Substitutions in a minibinder against an HTH LytTR-type domain-containing protein

Target, an HTH LytTR-type domain-containing protein from Bacillota: MGEYIPVITKECSRKVRVDDIVYLEQRQRKVGIVTREATYECYEKISNIEKQLDERFYHTLKKLVVNLEQISAMRDQNVVFQNGTVLMLGRESYIRTKQVYTAYLRKLI

Starting binder: MLERLRGMSDEEAVAFLERLPDEAFVELFGDDEEEMRELRRLRRSERGRRAIAEGVVRYYRQMVARGAKRIGFEDLFRDILEEARRAQ

Here is the predicted structure of the unmutated complex.
Amino acid sequence: MGEYIPVITKECSRKVRVDDIVYLEQRQRKVGIVTREATYECYEKISNIEKQLDERFYHTLKKLVVNLEQISAMRDQNVVFQNGTVLMLGRESYIRTKQVYTAYLRKLI
Amino acid sequence: MLERLRGMSDEEAVAFLERLPDEAFVELFGDDEEEMRELRRLRRSERGRRAIAEGVVRYYRQMVARGAKRIGFEDLFRDILEEARRAQ
Repeated sequence: MGEYIPVITKECSRKVRVDDIVYLEQRQRKVGIVTREATYECYEKISNIEKQLDERFYHTLKKLVVNLEQISAMRDQNVVFQNGTVLMLGRESYIRTKQVYTAYLRKLI
Repeated sequence: MLERLRGMSDEEAVAFLERLPDEAFVELFGDDEEEMRELRRLRRSERGRRAIAEGVVRYYRQMVARGAKRIGFEDLFRDILEEARRAQ
């Protein structure tokens, strides 16, 4: 498990704690890296960032990678994160993600 | 387009969506060839046009009510198409 990932732009280079990442979102040419404290953006493909992450992260949608550890609940096609963020997923993606999340939860205990 | 729905009643929003050309739905759901082909097929009938419009409005209202992020809305398109197919 890597402790940090690099986020490098023309304006700023920084390291981002993997533990703080809530989800990654692909917005055309940029990836939004949403953490508990801030959102960072960089020109990158989401798959390239995902390669630097670990088993807590699940590629839920083509444009979305979620941190399973940051999910507080899943219900009625909604994913609720610990920071209060809510995502709605289509039925197939929801079912698939719920299976993964449930398996993840069982490993914690 | 979703911002325009915010100020409309459900009836107004459904009517607005029924009048849109098929290609306008790319803004909401992306340009997946298979999904757009199914959309065009279903919207050939009045029943299909209305079913799709109603599905969009219903999921949009749920999204707003829950404060959900838009990123997942494209993923709901398959659900909307399936519901419209079943309404035929």

Nothing here was measured: all structures and effects on binding come from a prediction model.

1. Problem: The starting binder is the first reference, the best design so far. What does I to N at position 71, in a binder loop, do? Solution: Predicted binding is greatly reduced. I71 rests against target E25, whereas the polar N71 finds no lasting partner, and binder A68 loses target M88. This site may prefer a nonpolar side chain.

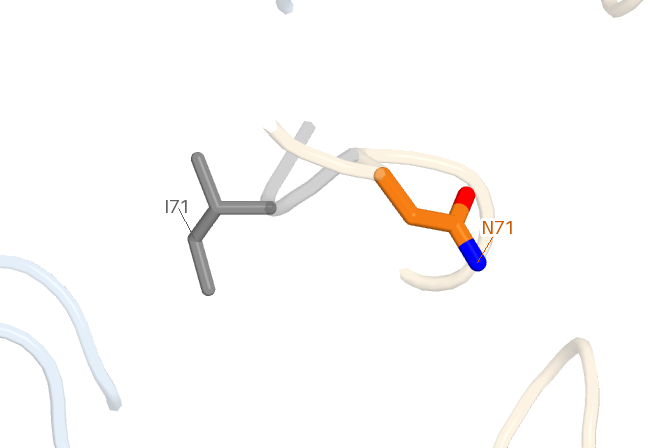
I to N at position 71, with the old binder overlaid on the new pose, old side chain gray and new orange; target residues, blue elsewhere, are too distant to appear. The close-ups each come from a single predicted structure, whose polar contacts are dashed; only those that persist from model to model count as bonds in the text.

2. Problem: How does R to K at position 66, in binder helix 5, compare? Solution: It is predicted to be neutral. K66 still touches target N78 but lacks the arginine's hydrogen bond to it, so that bond appears dispensable.

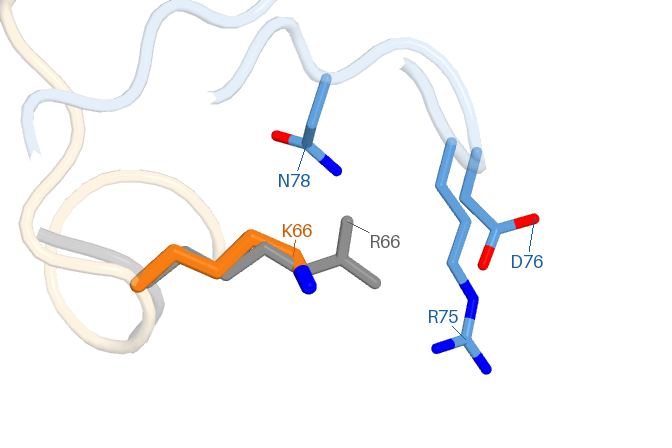
R to K at position 66, with target R75, D76 and N78.

3. Problem: What follows from G to M at position 72, in the binder loop? Solution: The substitution is predicted to be strongly deleterious. G72 only grazes target M88, and the mutant cannot be placed reliably on the target. The loop may need glycine's small size or backbone freedom.

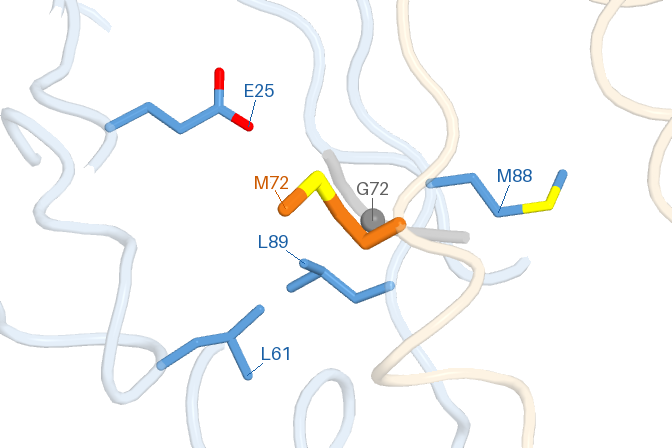
G to M at position 72, with target E25, L61, M88 and L89.

4. Problem: And G to F at position 72? Solution: This is predicted to diminish binding sharply. F72 reaches target E25, L61, L64 and L87, and binder R70 gains a salt bridge to target E25. However, binder A68 loses target M88, and binder K69 loses target T85 and L87. The ring seems to fit only by rearranging the loop.

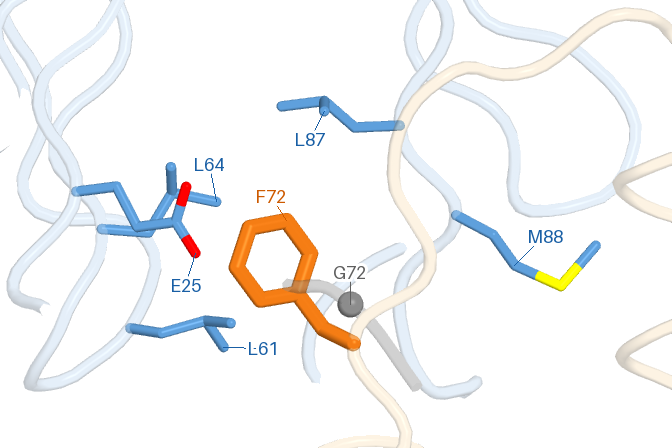
G to F at position 72, with target E25, L61, L64, L87 and M88.

5. Problem: What is the effect of D to P at position 75, in binder helix 6? Solution: It is predicted to be very harmful. D75 lies against target L61 and hydrogen-bonds to target S93 and the G90 backbone, while the mutant has no dependable bound structure. Proline offers no polar side chain and may distort the helix.

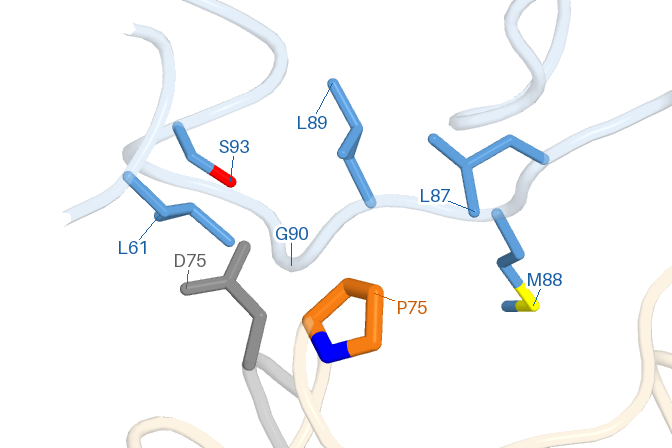
D to P at position 75, with target L61, L87, M88, L89, G90 and S93.

6. Problem: How does D to Q at position 79, in binder helix 6, fare? Solution: Predicted binding is much reduced. D79 touches target G90 and R91 and hydrogen-bonds to target Q77 and the R91 backbone. With the longer, uncharged glutamine, the placement becomes uncertain, suggesting that a short carboxylate suits this spot.

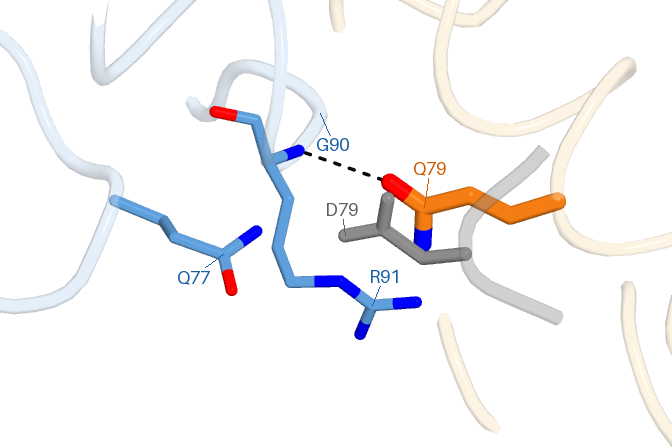
D to Q at position 79, with target Q77, G90 and R91.

7. Problem: What happens with E to Y at position 74, in binder helix 6? Solution: The mutant is predicted to bind far more weakly. E74 merely brushes target K63, yet tyrosine leaves no trustworthy pose. So light a contact does not explain the loss, though added bulk or lost charge could.

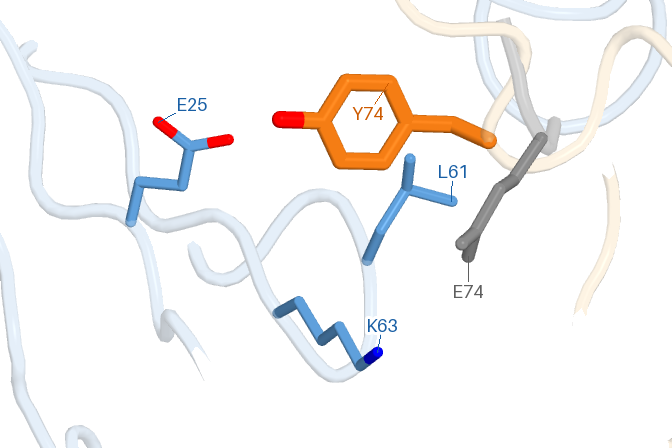
E to Y at position 74, with target E25, L61 and K63.

8. Problem: What does R to V at position 66 do? Solution: Predicted binding is improved, and this mutant becomes the reference. The hydrogen bond to target N78 goes, V66 only skims target N78, V86 and M88, and binder Q62 and A68 lose their packing on target M88. The contacts do not explain the gain, but a compact, uncharged residue may sit more easily here.

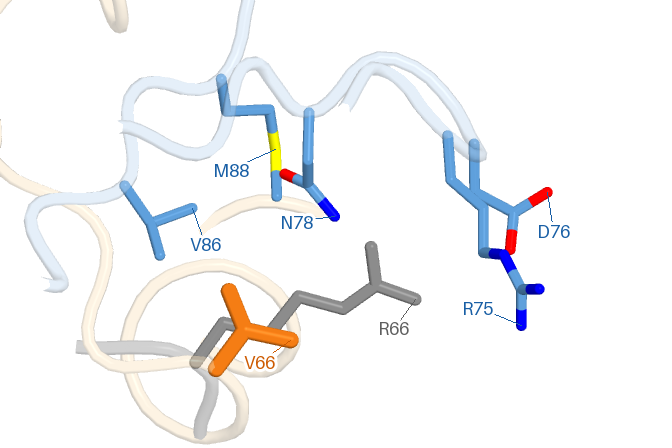
R to V at position 66, with target R75, D76, N78, V86 and M88.

9. Problem: With V66 in place, how does D to W at position 79 compare? Solution: It is predicted to be highly deleterious. In the reference, D79 still meets target G90 and R91 and bonds to the R91 backbone. The mutant yields no reliable complex, perhaps because a large ring cannot reproduce that close polar fit.

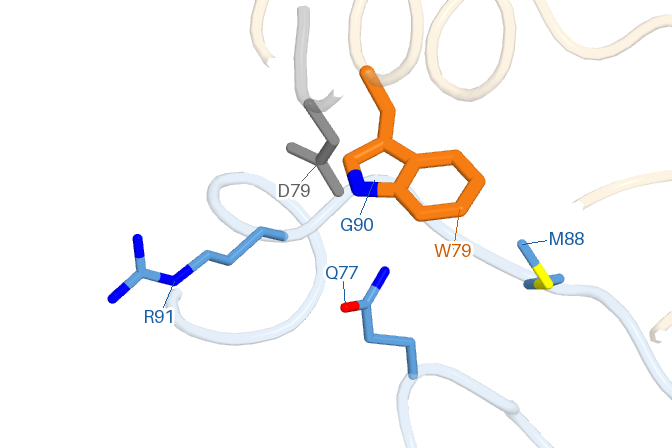
D to W at position 79, with target Q77, M88, G90 and R91.

10. Problem: What about D to E at position 79? Solution: This is predicted to diminish binding greatly. E79 keeps the backbone hydrogen bond to target R91 and adds a salt bridge to that residue, but leaves target G90. Charge alone is apparently insufficient, and aspartate's shorter reach probably matters.

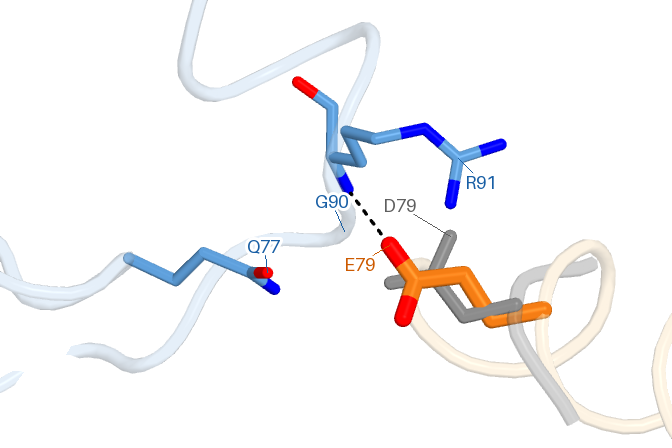
D to E at position 79, with target Q77, G90 and R91.

11. Problem: What results from I to K at position 71? Solution: A large loss of binding is predicted. In this reference, I71 nestles against target Y23, E25, L64 and L87. K71 gives these up and brings its positive charge near target R27, a likely repulsion. Binder M63 gains target M88, but binder K69 loses target L87.

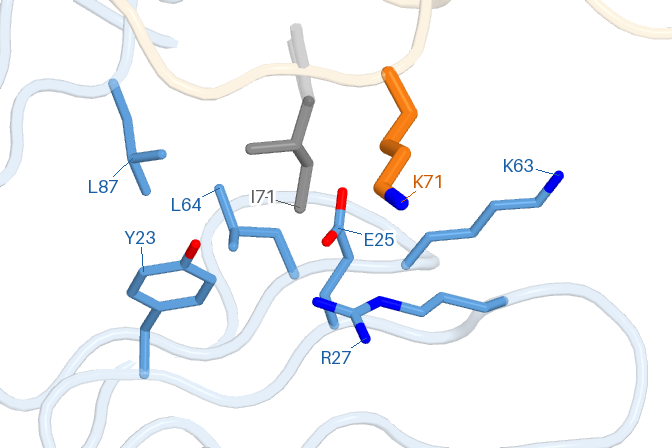
I to K at position 71, with target Y23, E25, R27, K63, L64 and L87.

12. Problem: How does Q to R at position 62, in binder helix 5, fare? Solution: Predicted binding is essentially unchanged. Q62 scarcely reaches target M88, while R62 leans on it and hydrogen-bonds to the backbone of target D76. The cost of ordering a long side chain may offset these additions.

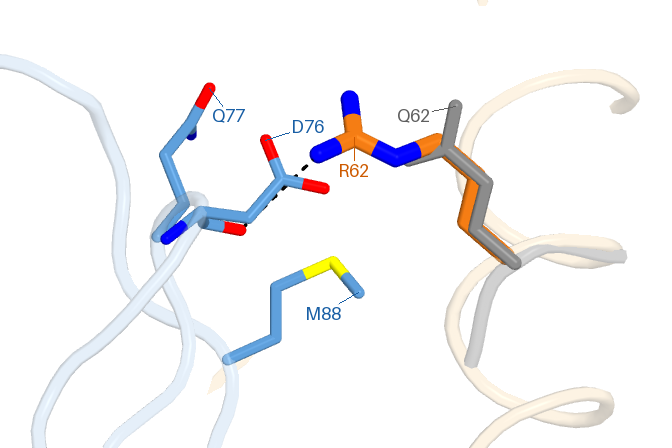
Q to R at position 62, with target D76, Q77 and M88.

13. Problem: What is the effect of I to A at position 71? Solution: It is predicted to boost binding, so the reference now carries V66 and A71. Alanine keeps target Y23 and E25 but gives up L64 and L87, while binder Q62, M63 and A68 settle onto target M88. A smaller nonpolar residue may let the surrounding binder seat better.

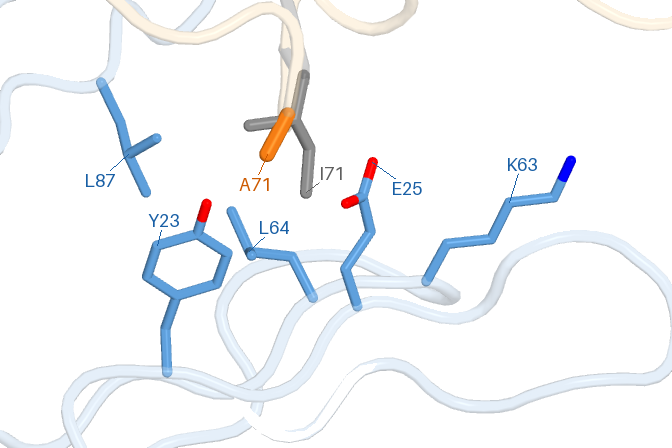
I to A at position 71, with target Y23, E25, K63, L64 and L87.

14. Problem: How does D to E at position 75 compare? Solution: It is predicted to be very harmful. E75 stays on target L61 but loses the hydrogen bonds to target S93 and the G90 backbone. Binder Q62 and A68 also come off target M88. The extra methylene probably pushes the carboxylate past its partners.

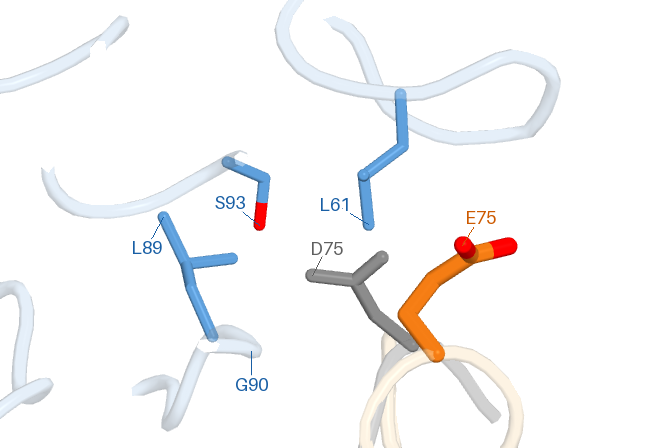
D to E at position 75, with target L61, L89, G90 and S93.

15. Problem: What does K to V at position 69, in the binder loop, do? Solution: It is predicted to be harmless, without a clear benefit. Both residues touch target L87 and make a backbone-to-backbone hydrogen bond with target V86, which needs no particular side chain. New contacts, from V69 to target T85 and from binder R78 to target E92, seem to add little.

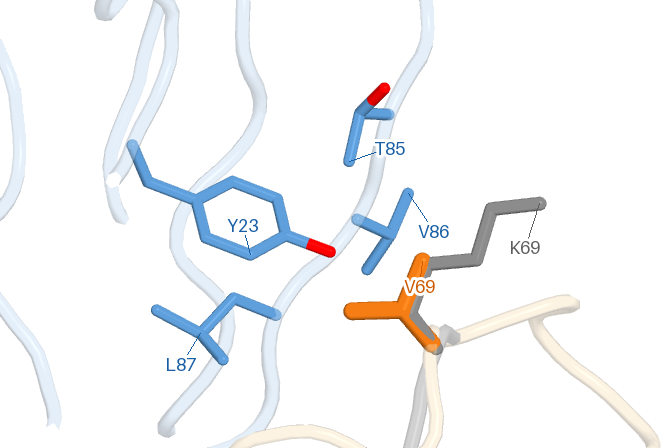
K to V at position 69, with target Y23, T85, V86 and L87.

16. Problem: What follows from D to S at position 75? Solution: The substitution is predicted to be beneficial and joins V66 and A71 in the reference. S75 retains target L61 and the bond to the G90 backbone, dropping the bond to S93. Binder A71, F73 and L76 gain target L87, M88 and L89 respectively, though binder A68 loses M88. The small hydroxyl plausibly keeps the useful bond while allowing closer packing.

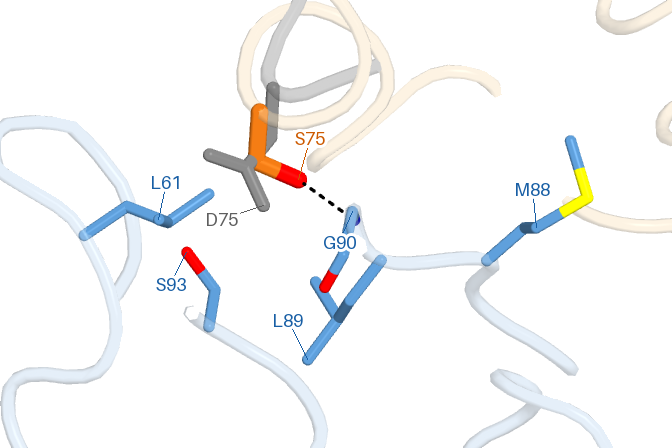
D to S at position 75, with target L61, M88, L89, G90 and S93.

17. Problem: How does A to F at position 71 fare? Solution: Predicted binding is sharply reduced. F71 adds target L64 to alanine's partners Y23, E25 and L87. Binder K69, however, shifts from target L87 to T85, and binder Y59 and F73 lose target M88. The ring may prop the surfaces apart.

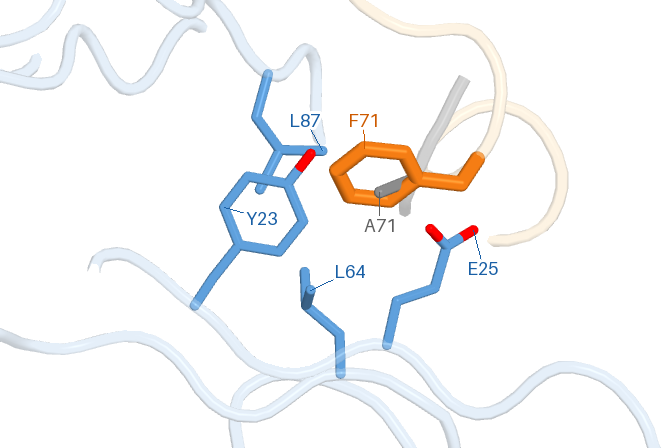
A to F at position 71, with target Y23, E25, L64 and L87.

18. Problem: And A to W at position 71? Solution: This is predicted to be strongly deleterious. W71 keeps alanine's partners, adds target L64 and T85, and hydrogen-bonds to target E25. Again binder K69 moves from target L87 to T85, and binder F73 leaves target M88. Bulk here seems to cost the neighbors more than it earns.

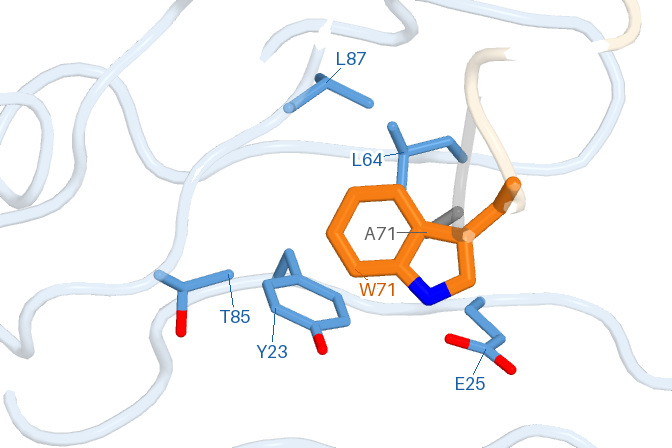
A to W at position 71, with target Y23, E25, L64, T85 and L87.

19. Problem: What happens with Q to P at position 62? Solution: It is predicted to diminish binding severely. Q62 rests on target M88 in this reference, but P62 hardly reaches it. Binder Y59 and F73 also lose M88, and binder A68 loses target L87. Since arginine is tolerated here, proline probably acts by disrupting helix 5.

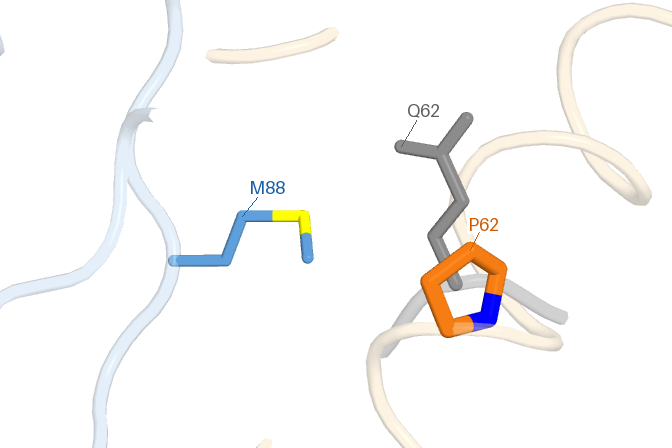
Q to P at position 62, with target M88.

The best design overall carries R to V at position 66, I to A at position 71 and D to S at position 75. It has a confidently modelled interface and is predicted to bind far better than the starting binder.

Final binder: MLERLRGMSDEEAVAFLERLPDEAFVELFGDDEEEMRELRRLRRSERGRRAIAEGVVRYYRQMVAVGAKRAGFESLFRDILEEARRAQ

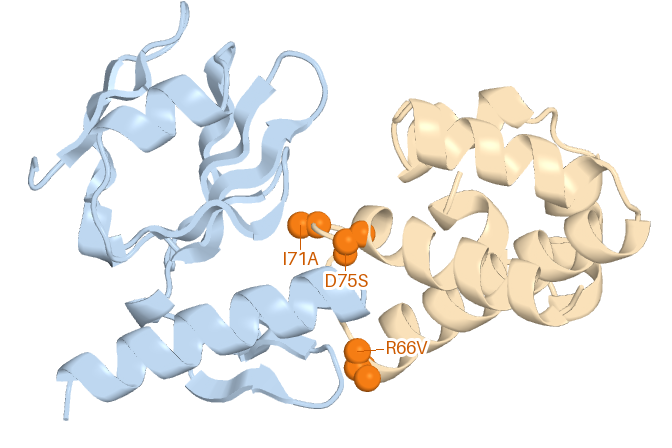
The whole final complex, with the target pale blue, the binder pale orange and the side chains that differ from the start as orange spheres.

The predictions favor a binder that fits closely along the target from V86 to E92. Binder Y59, Q62 and F73 cover target M88, A68 lies on target V86 and L87, L76 meets target L89 and G90, and R78 forms a salt bridge with target E92. Hydrogen bonds to the target's backbone accompany this packing, from binder K69 to V86, S75 to G90 and D79 to R91.

Small side chains are favored at several binder positions: valine at 66, alanine at 71 facing target Y23, E25 and L87, glycine at 72, and serine at 75 beside target L61. Position 79 does best with aspartate and 74 with glutamate rather than tyrosine, while 62 accepts arginine and 69 accepts valine. The predictions argue against aromatic or polar residues at 71, bulk at 72, glutamate at 75 or 79, and proline at 62 or 75. Extra contacts from a single residue are a poor trade when its neighbors lose their hold on target L87 and M88.